# A nanobody against the loops and strands of a SnoaL-like protein

The nanobody covers a patch of its target, a SnoaL-like domain-containing protein, where a stretch of helix meets several loops and strands. Aromatic side chains, prolines and acidic residues share this surface.

Target sequence: MTELRKTVEEFWAAAEARDWEAFAGTLAEDVAYEAPLSRERVRGREAYVRFNREFPGDWHVRVERIVAEDGQAVSWIRFTLGDEVNVGISFFTGDGSGRITAVTDFWPDPYEPPANRAHLTERF

Starting nanobody: EVQLVESGGGLVQPGRSLTLSCAASGFPVSKNLMGWYRQAPGKQRELVAAIGSKSTFYADSVKGRFTISRDNAKNSIYLQMNSLRPEDTALYYCAAIRRFRPPDYWGQGTQVTVSS

Numbering is sequential along each chain and follows no antibody scheme. All structures and outcomes here come from computation, and none has been measured.

At the start, binder L33 in CDR1 and S55 and F57 in CDR2 meet the target's F55–D58 loop. CDR3 runs from target F55 across F79, E84 and N86 to W107 and D109. Each candidate makes substitutions in the best nanobody so far, the incumbent, and is compared with it.

## The three CDRs across the site

With L33->I, the nanobody is predicted to bind far worse. Leucine nestles among target F55, P56, G57 and L81, whereas the isoleucine variant cannot be placed reliably. The two residues are isomers, so the position of the branch probably matters.

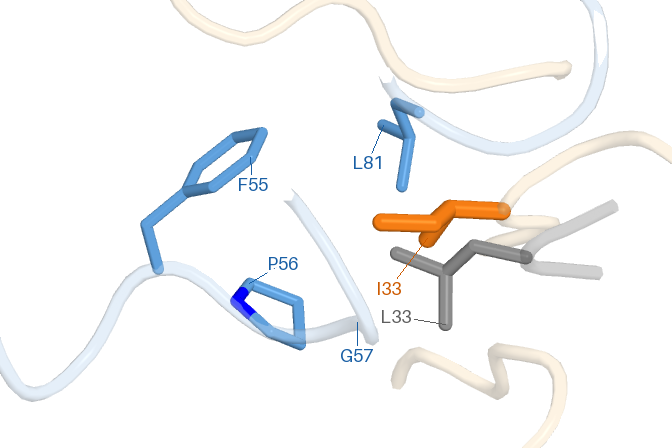
L33->I beside target F55, P56, G57 and L81, with the old side chain gray, the new one orange and target residues blue. The close-ups each come from a single predicted structure, whose polar contacts are dashed; a bond that most other predictions lack is treated as absent in the text.

N32->D + S53->G leaves predicted binding about the same, and the incumbent stays. Binder N32 only grazes target D83, and aspartate puts a like charge nearby, while glycine gives up a faint touch on target D58. Neither original contact seems to contribute much.

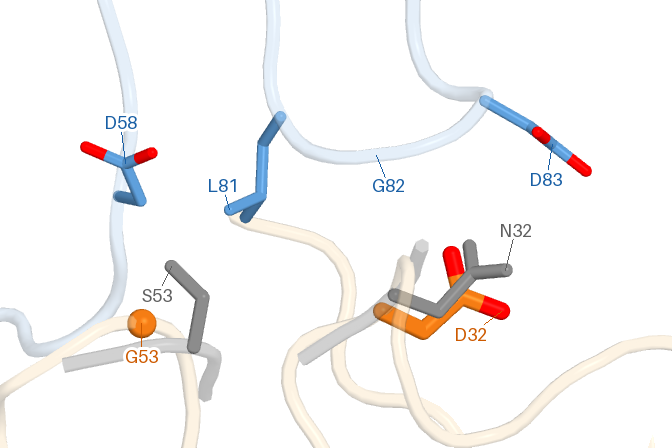
N32->D + S53->G near target D58, L81, G82 and D83.

F100->L is expected to give a weaker binder. The CDR3 phenylalanine lies against target F79 and W107, and with leucine no dependable model of the complex emerges. A broad ring plausibly suits these aromatic neighbours better.

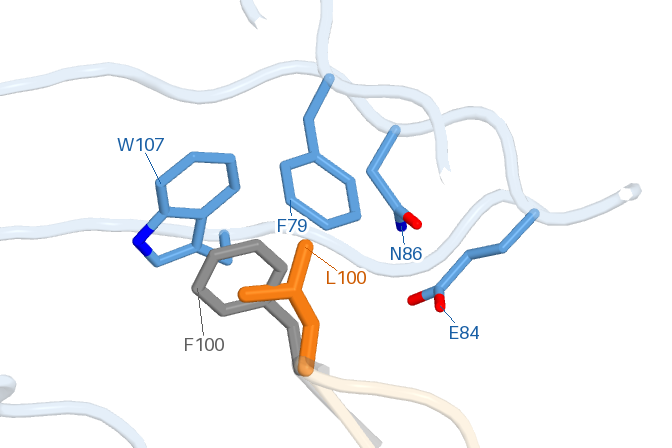
F100->L with target F79, E84, N86 and W107.

The S55->A candidate is predicted to bind about as well as the incumbent and is not kept. Serine's hydrogen bond to the target G57 backbone gives way to a glancing contact with target P56. Binder K54 and R99 gain packing on target D58 and W59, respectively, which may compensate.

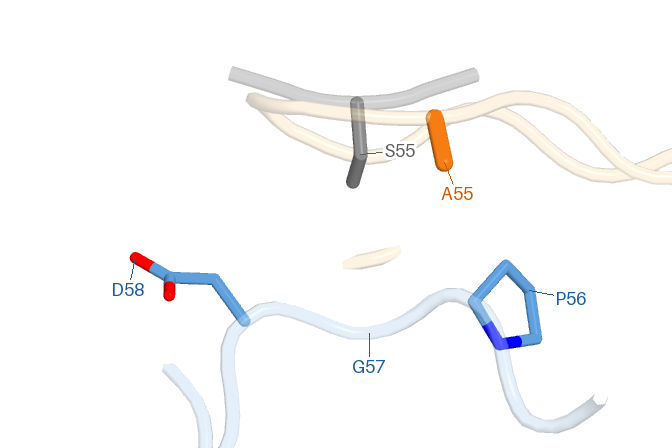
S55->A alongside target P56, G57 and D58.

## Around target F55 and P56

L33->M is predicted to bind worse. Leucine's seat between the target's F55 loop and L81 is well defined, but the methionine variant's placement is uncertain. Since methionine is also nonpolar, hydrophobicity alone appears insufficient here.

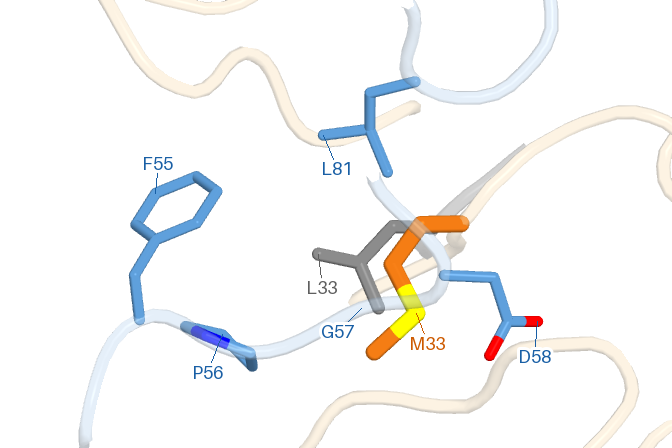
L33->M among target F55, P56, G57, D58 and L81.

I97->V, in CDR3, is expected to make a stronger binder, and this candidate becomes the incumbent. Both side chains rest on target F55, so the contacts do not explain the gain. Valine, one carbon smaller, may simply fit more easily.

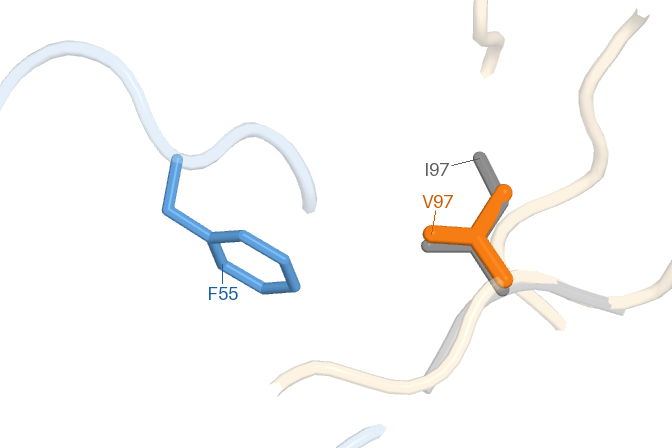
I97->V next to target F55.

For L33->Q, the prediction is much worse binding. Leucine's packing against target F55, P56, G57 and L81 is exchanged for a complex too uncertain to interpret. A polar amide would probably pay to shed water in such nonpolar surroundings.

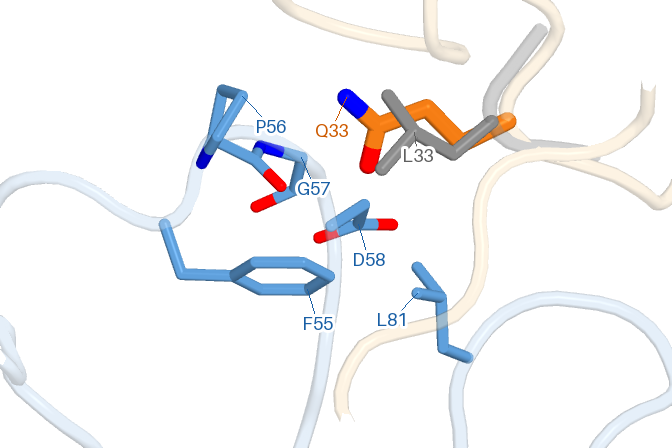
L33->Q with target F55, P56, G57, D58 and L81.

Together, L33->H + F57->Y are expected to yield a weaker binder. Histidine keeps target G57 and L81 but lets go of F55 and P56, while tyrosine sits on target P56 as phenylalanine does. Binder R99 loses its hydrogen bond to target N52, although the binder backbone gains bonds to target D58 and E84. The other results at position 33 make histidine the likelier cause, but it is not tested alone.

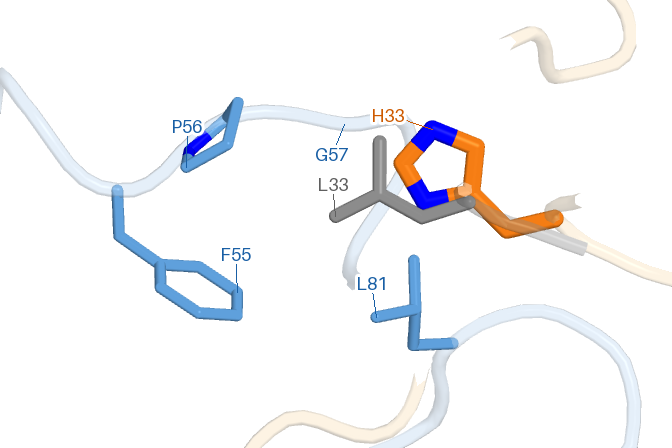
L33->H facing target F55, P56, G57 and L81.

N32->G + V97->D is predicted to bind far worse. In the incumbent, N32 brushes target D83 and V97 leans on target F55; the variant has no trustworthy pose. A carboxylate against a phenyl ring is a likely problem, though glycine could also loosen CDR1.

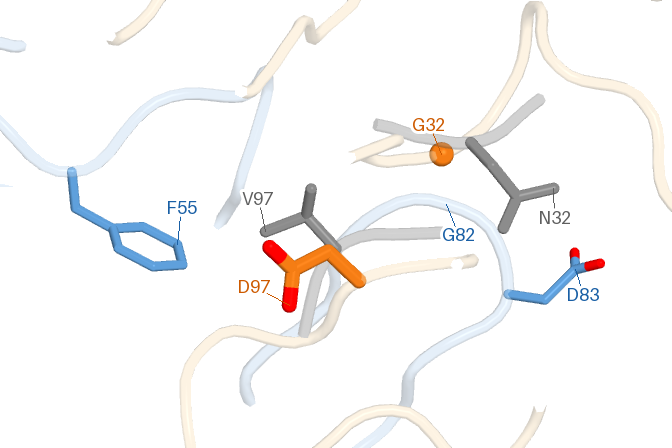
N32->G + V97->D near target F55, G82 and D83.

## Target D83 and the W107–D109 loop

With N32->Y + R101->Y, the nanobody is predicted to bind better, and both substitutions join V97 in the incumbent. Binder Y32 packs against target D83, which asparagine hardly reaches. At position 101, arginine's salt bridge to target D109 is replaced by a tyrosine that lies along target W107, P108 and D109 and hydrogen-bonds to the backbone of W107 and D109.

Binder R98 now pairs with target D109, perhaps making up for that bridge. Binder K31 gains packing and a backbone hydrogen bond with target D83, while binder L33 loses contact with target F55. The credit cannot be divided between the two tyrosines.

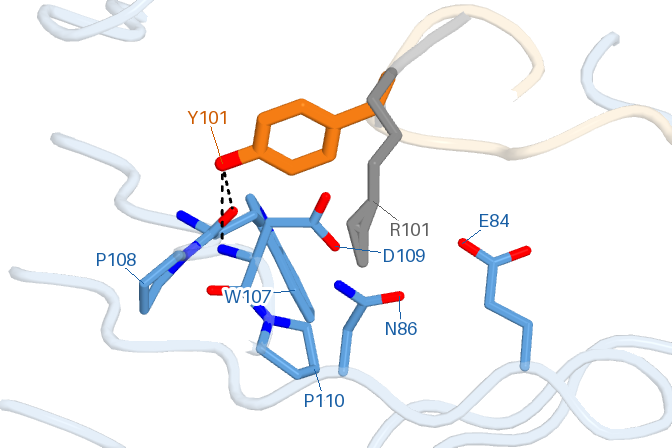
R101->Y with target E84, N86, W107, P108 and D109.

K31->Y + Y101->N is expected to be a far weaker binder. Position 31 leaves target D83 for L81, and the short asparagine only skims target L37, S38, W107 and D109. The nanobody shifts, with its S53 hydrogen-bonding to target R53 and E54 and its L33 coming off target P56, G57 and L81. Either substitution, or both, may have removed an anchor.

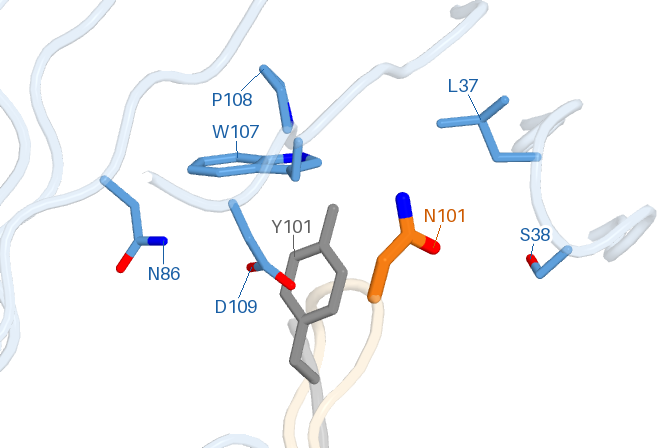
Y101->N near target L37, S38, W107, P108 and D109.

Y32->K is predicted to bind better and is carried forward. Lysine preserves the packing on target D83 and adds a salt bridge to it. Charge pairing is the natural explanation, although the earlier tolerance of aspartate, alongside S53->G, suggests that lysine's reach matters too.

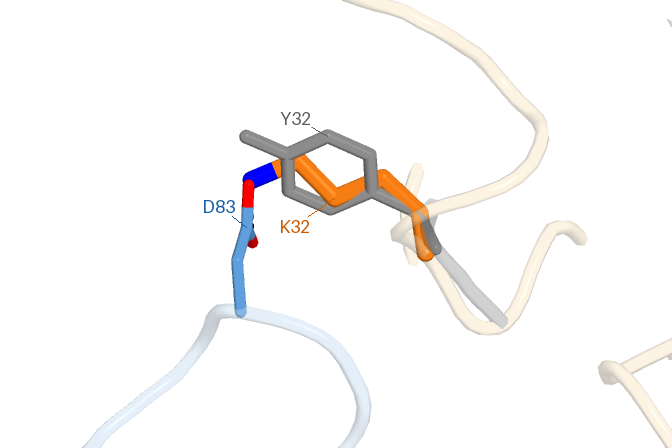
Y32->K beside target D83.

## CDR2 and the target's acidic residues

T56->A makes no appreciable difference to predicted binding, so threonine stays. Neither side chain at this CDR2 position keeps a consistent contact with the target, which fits the result.

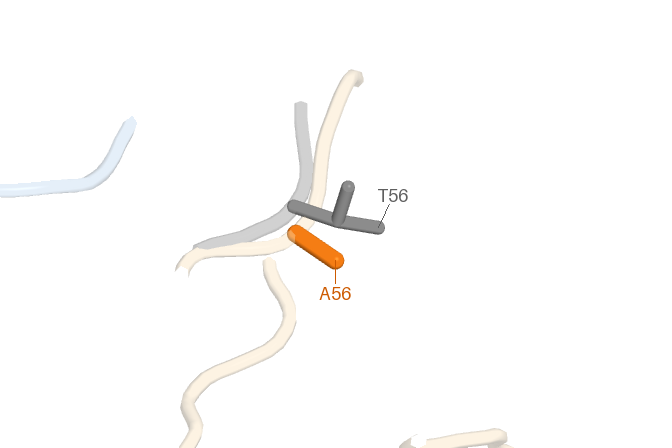
T56->A, with no target residue close enough to draw.

The K54->N + R98->H candidate is expected to be a much weaker binder. Binder K54 packs against target D58 and hydrogen-bonds to it through its own backbone, whereas asparagine scarcely meets it. Histidine packs on and hydrogen-bonds to target E84 but lacks arginine's salt bridges to target E84 and D109. Binder K32 picks up a bridge to target E84, yet removing two positive charges from beside this acidic surface probably costs more. Their separate effects are unknown.

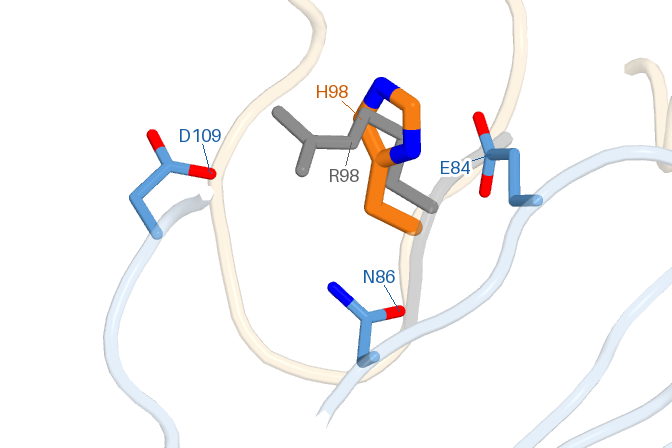
R98->H with target E84, N86 and D109.

## From target D83 to the aromatic residues

K31->V + V97->K is predicted to bind far worse. The incumbent holds target D83 with K31 and target F55 with V97, while the variant cannot be positioned with confidence. As with aspartate, a charge at position 97 may be unwelcome beside that ring, but each comes with a second substitution.

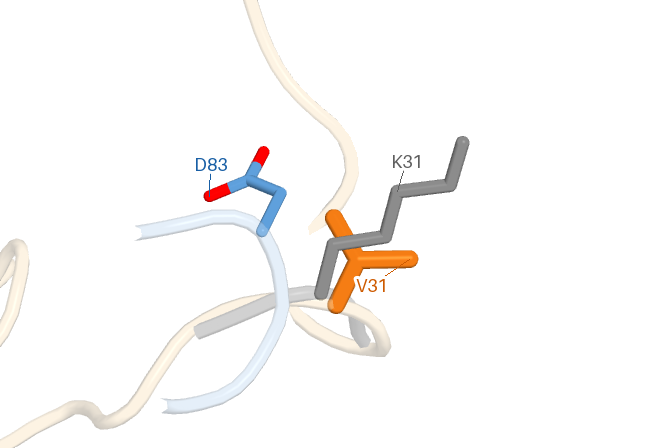
K31->V near target D83, with the variant laid onto the earlier design's pose.

F100->L, now made in the incumbent carrying K32, V97 and Y101, is expected to give a far weaker binder. Phenylalanine spans target F79, N86 and W107, of which leucine retains only W107. Binder V97 also loses target F55, and binder Y101 loses target P108, suggesting that the ring helps seat the rest of CDR3.

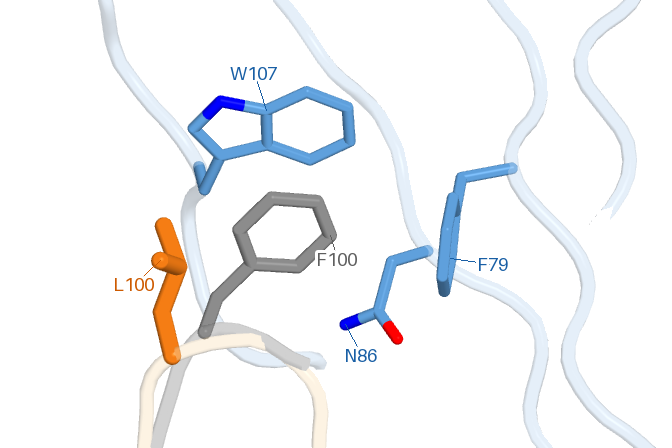
F100->L against target F79, N86 and W107.

## The whole interface

The best design overall differs from the start by N32->K + I97->V + R101->Y and is predicted to bind far better, with a confidently modelled interface.

Its sequence: EVQLVESGGGLVQPGRSLTLSCAASGFPVSKKLMGWYRQAPGKQRELVAAIGSKSTFYADSVKGRFTISRDNAKNSIYLQMNSLRPEDTALYYCAAVRRFYPPDYWGQGTQVTVSS

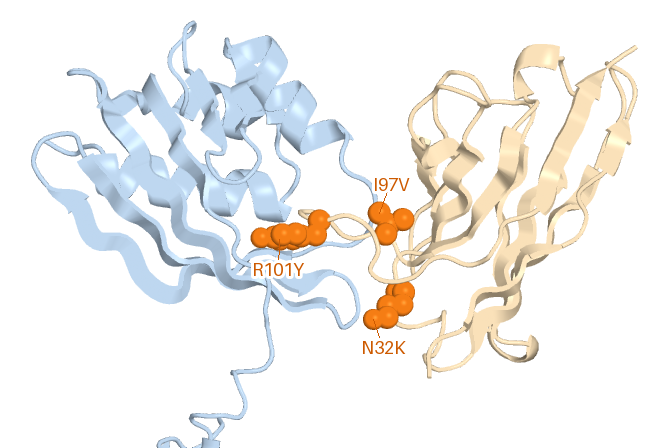
The final complex, with the target pale blue, the binder pale orange and side chains that differ from the start as orange spheres.

The predictions favor closely fitted nonpolar side chains at three binder positions: leucine at 33 against target P56, G57 and L81, valine at 97 on target F55, and phenylalanine at 100 against target F79 and W107. Tyrosine at 101 offers both packing and backbone hydrogen bonds along the target's W107–D109 loop, though its support comes from paired substitutions.

Around these, the predictions favor positive side chains facing the target's acids. Lysine at binder position 32, opposite target D83, is the clearest case. Binder K31, K54 and R98 also look worth keeping, although none is varied alone. Binder positions 53, 55 and 56 tolerate the small residues tried.

The changes to avoid are reshaping binder L33 or making it polar, trading the ring at 100 for leucine, and probably also placing a charge at 97 or stripping positive charge from beside target D58, E84 and D109.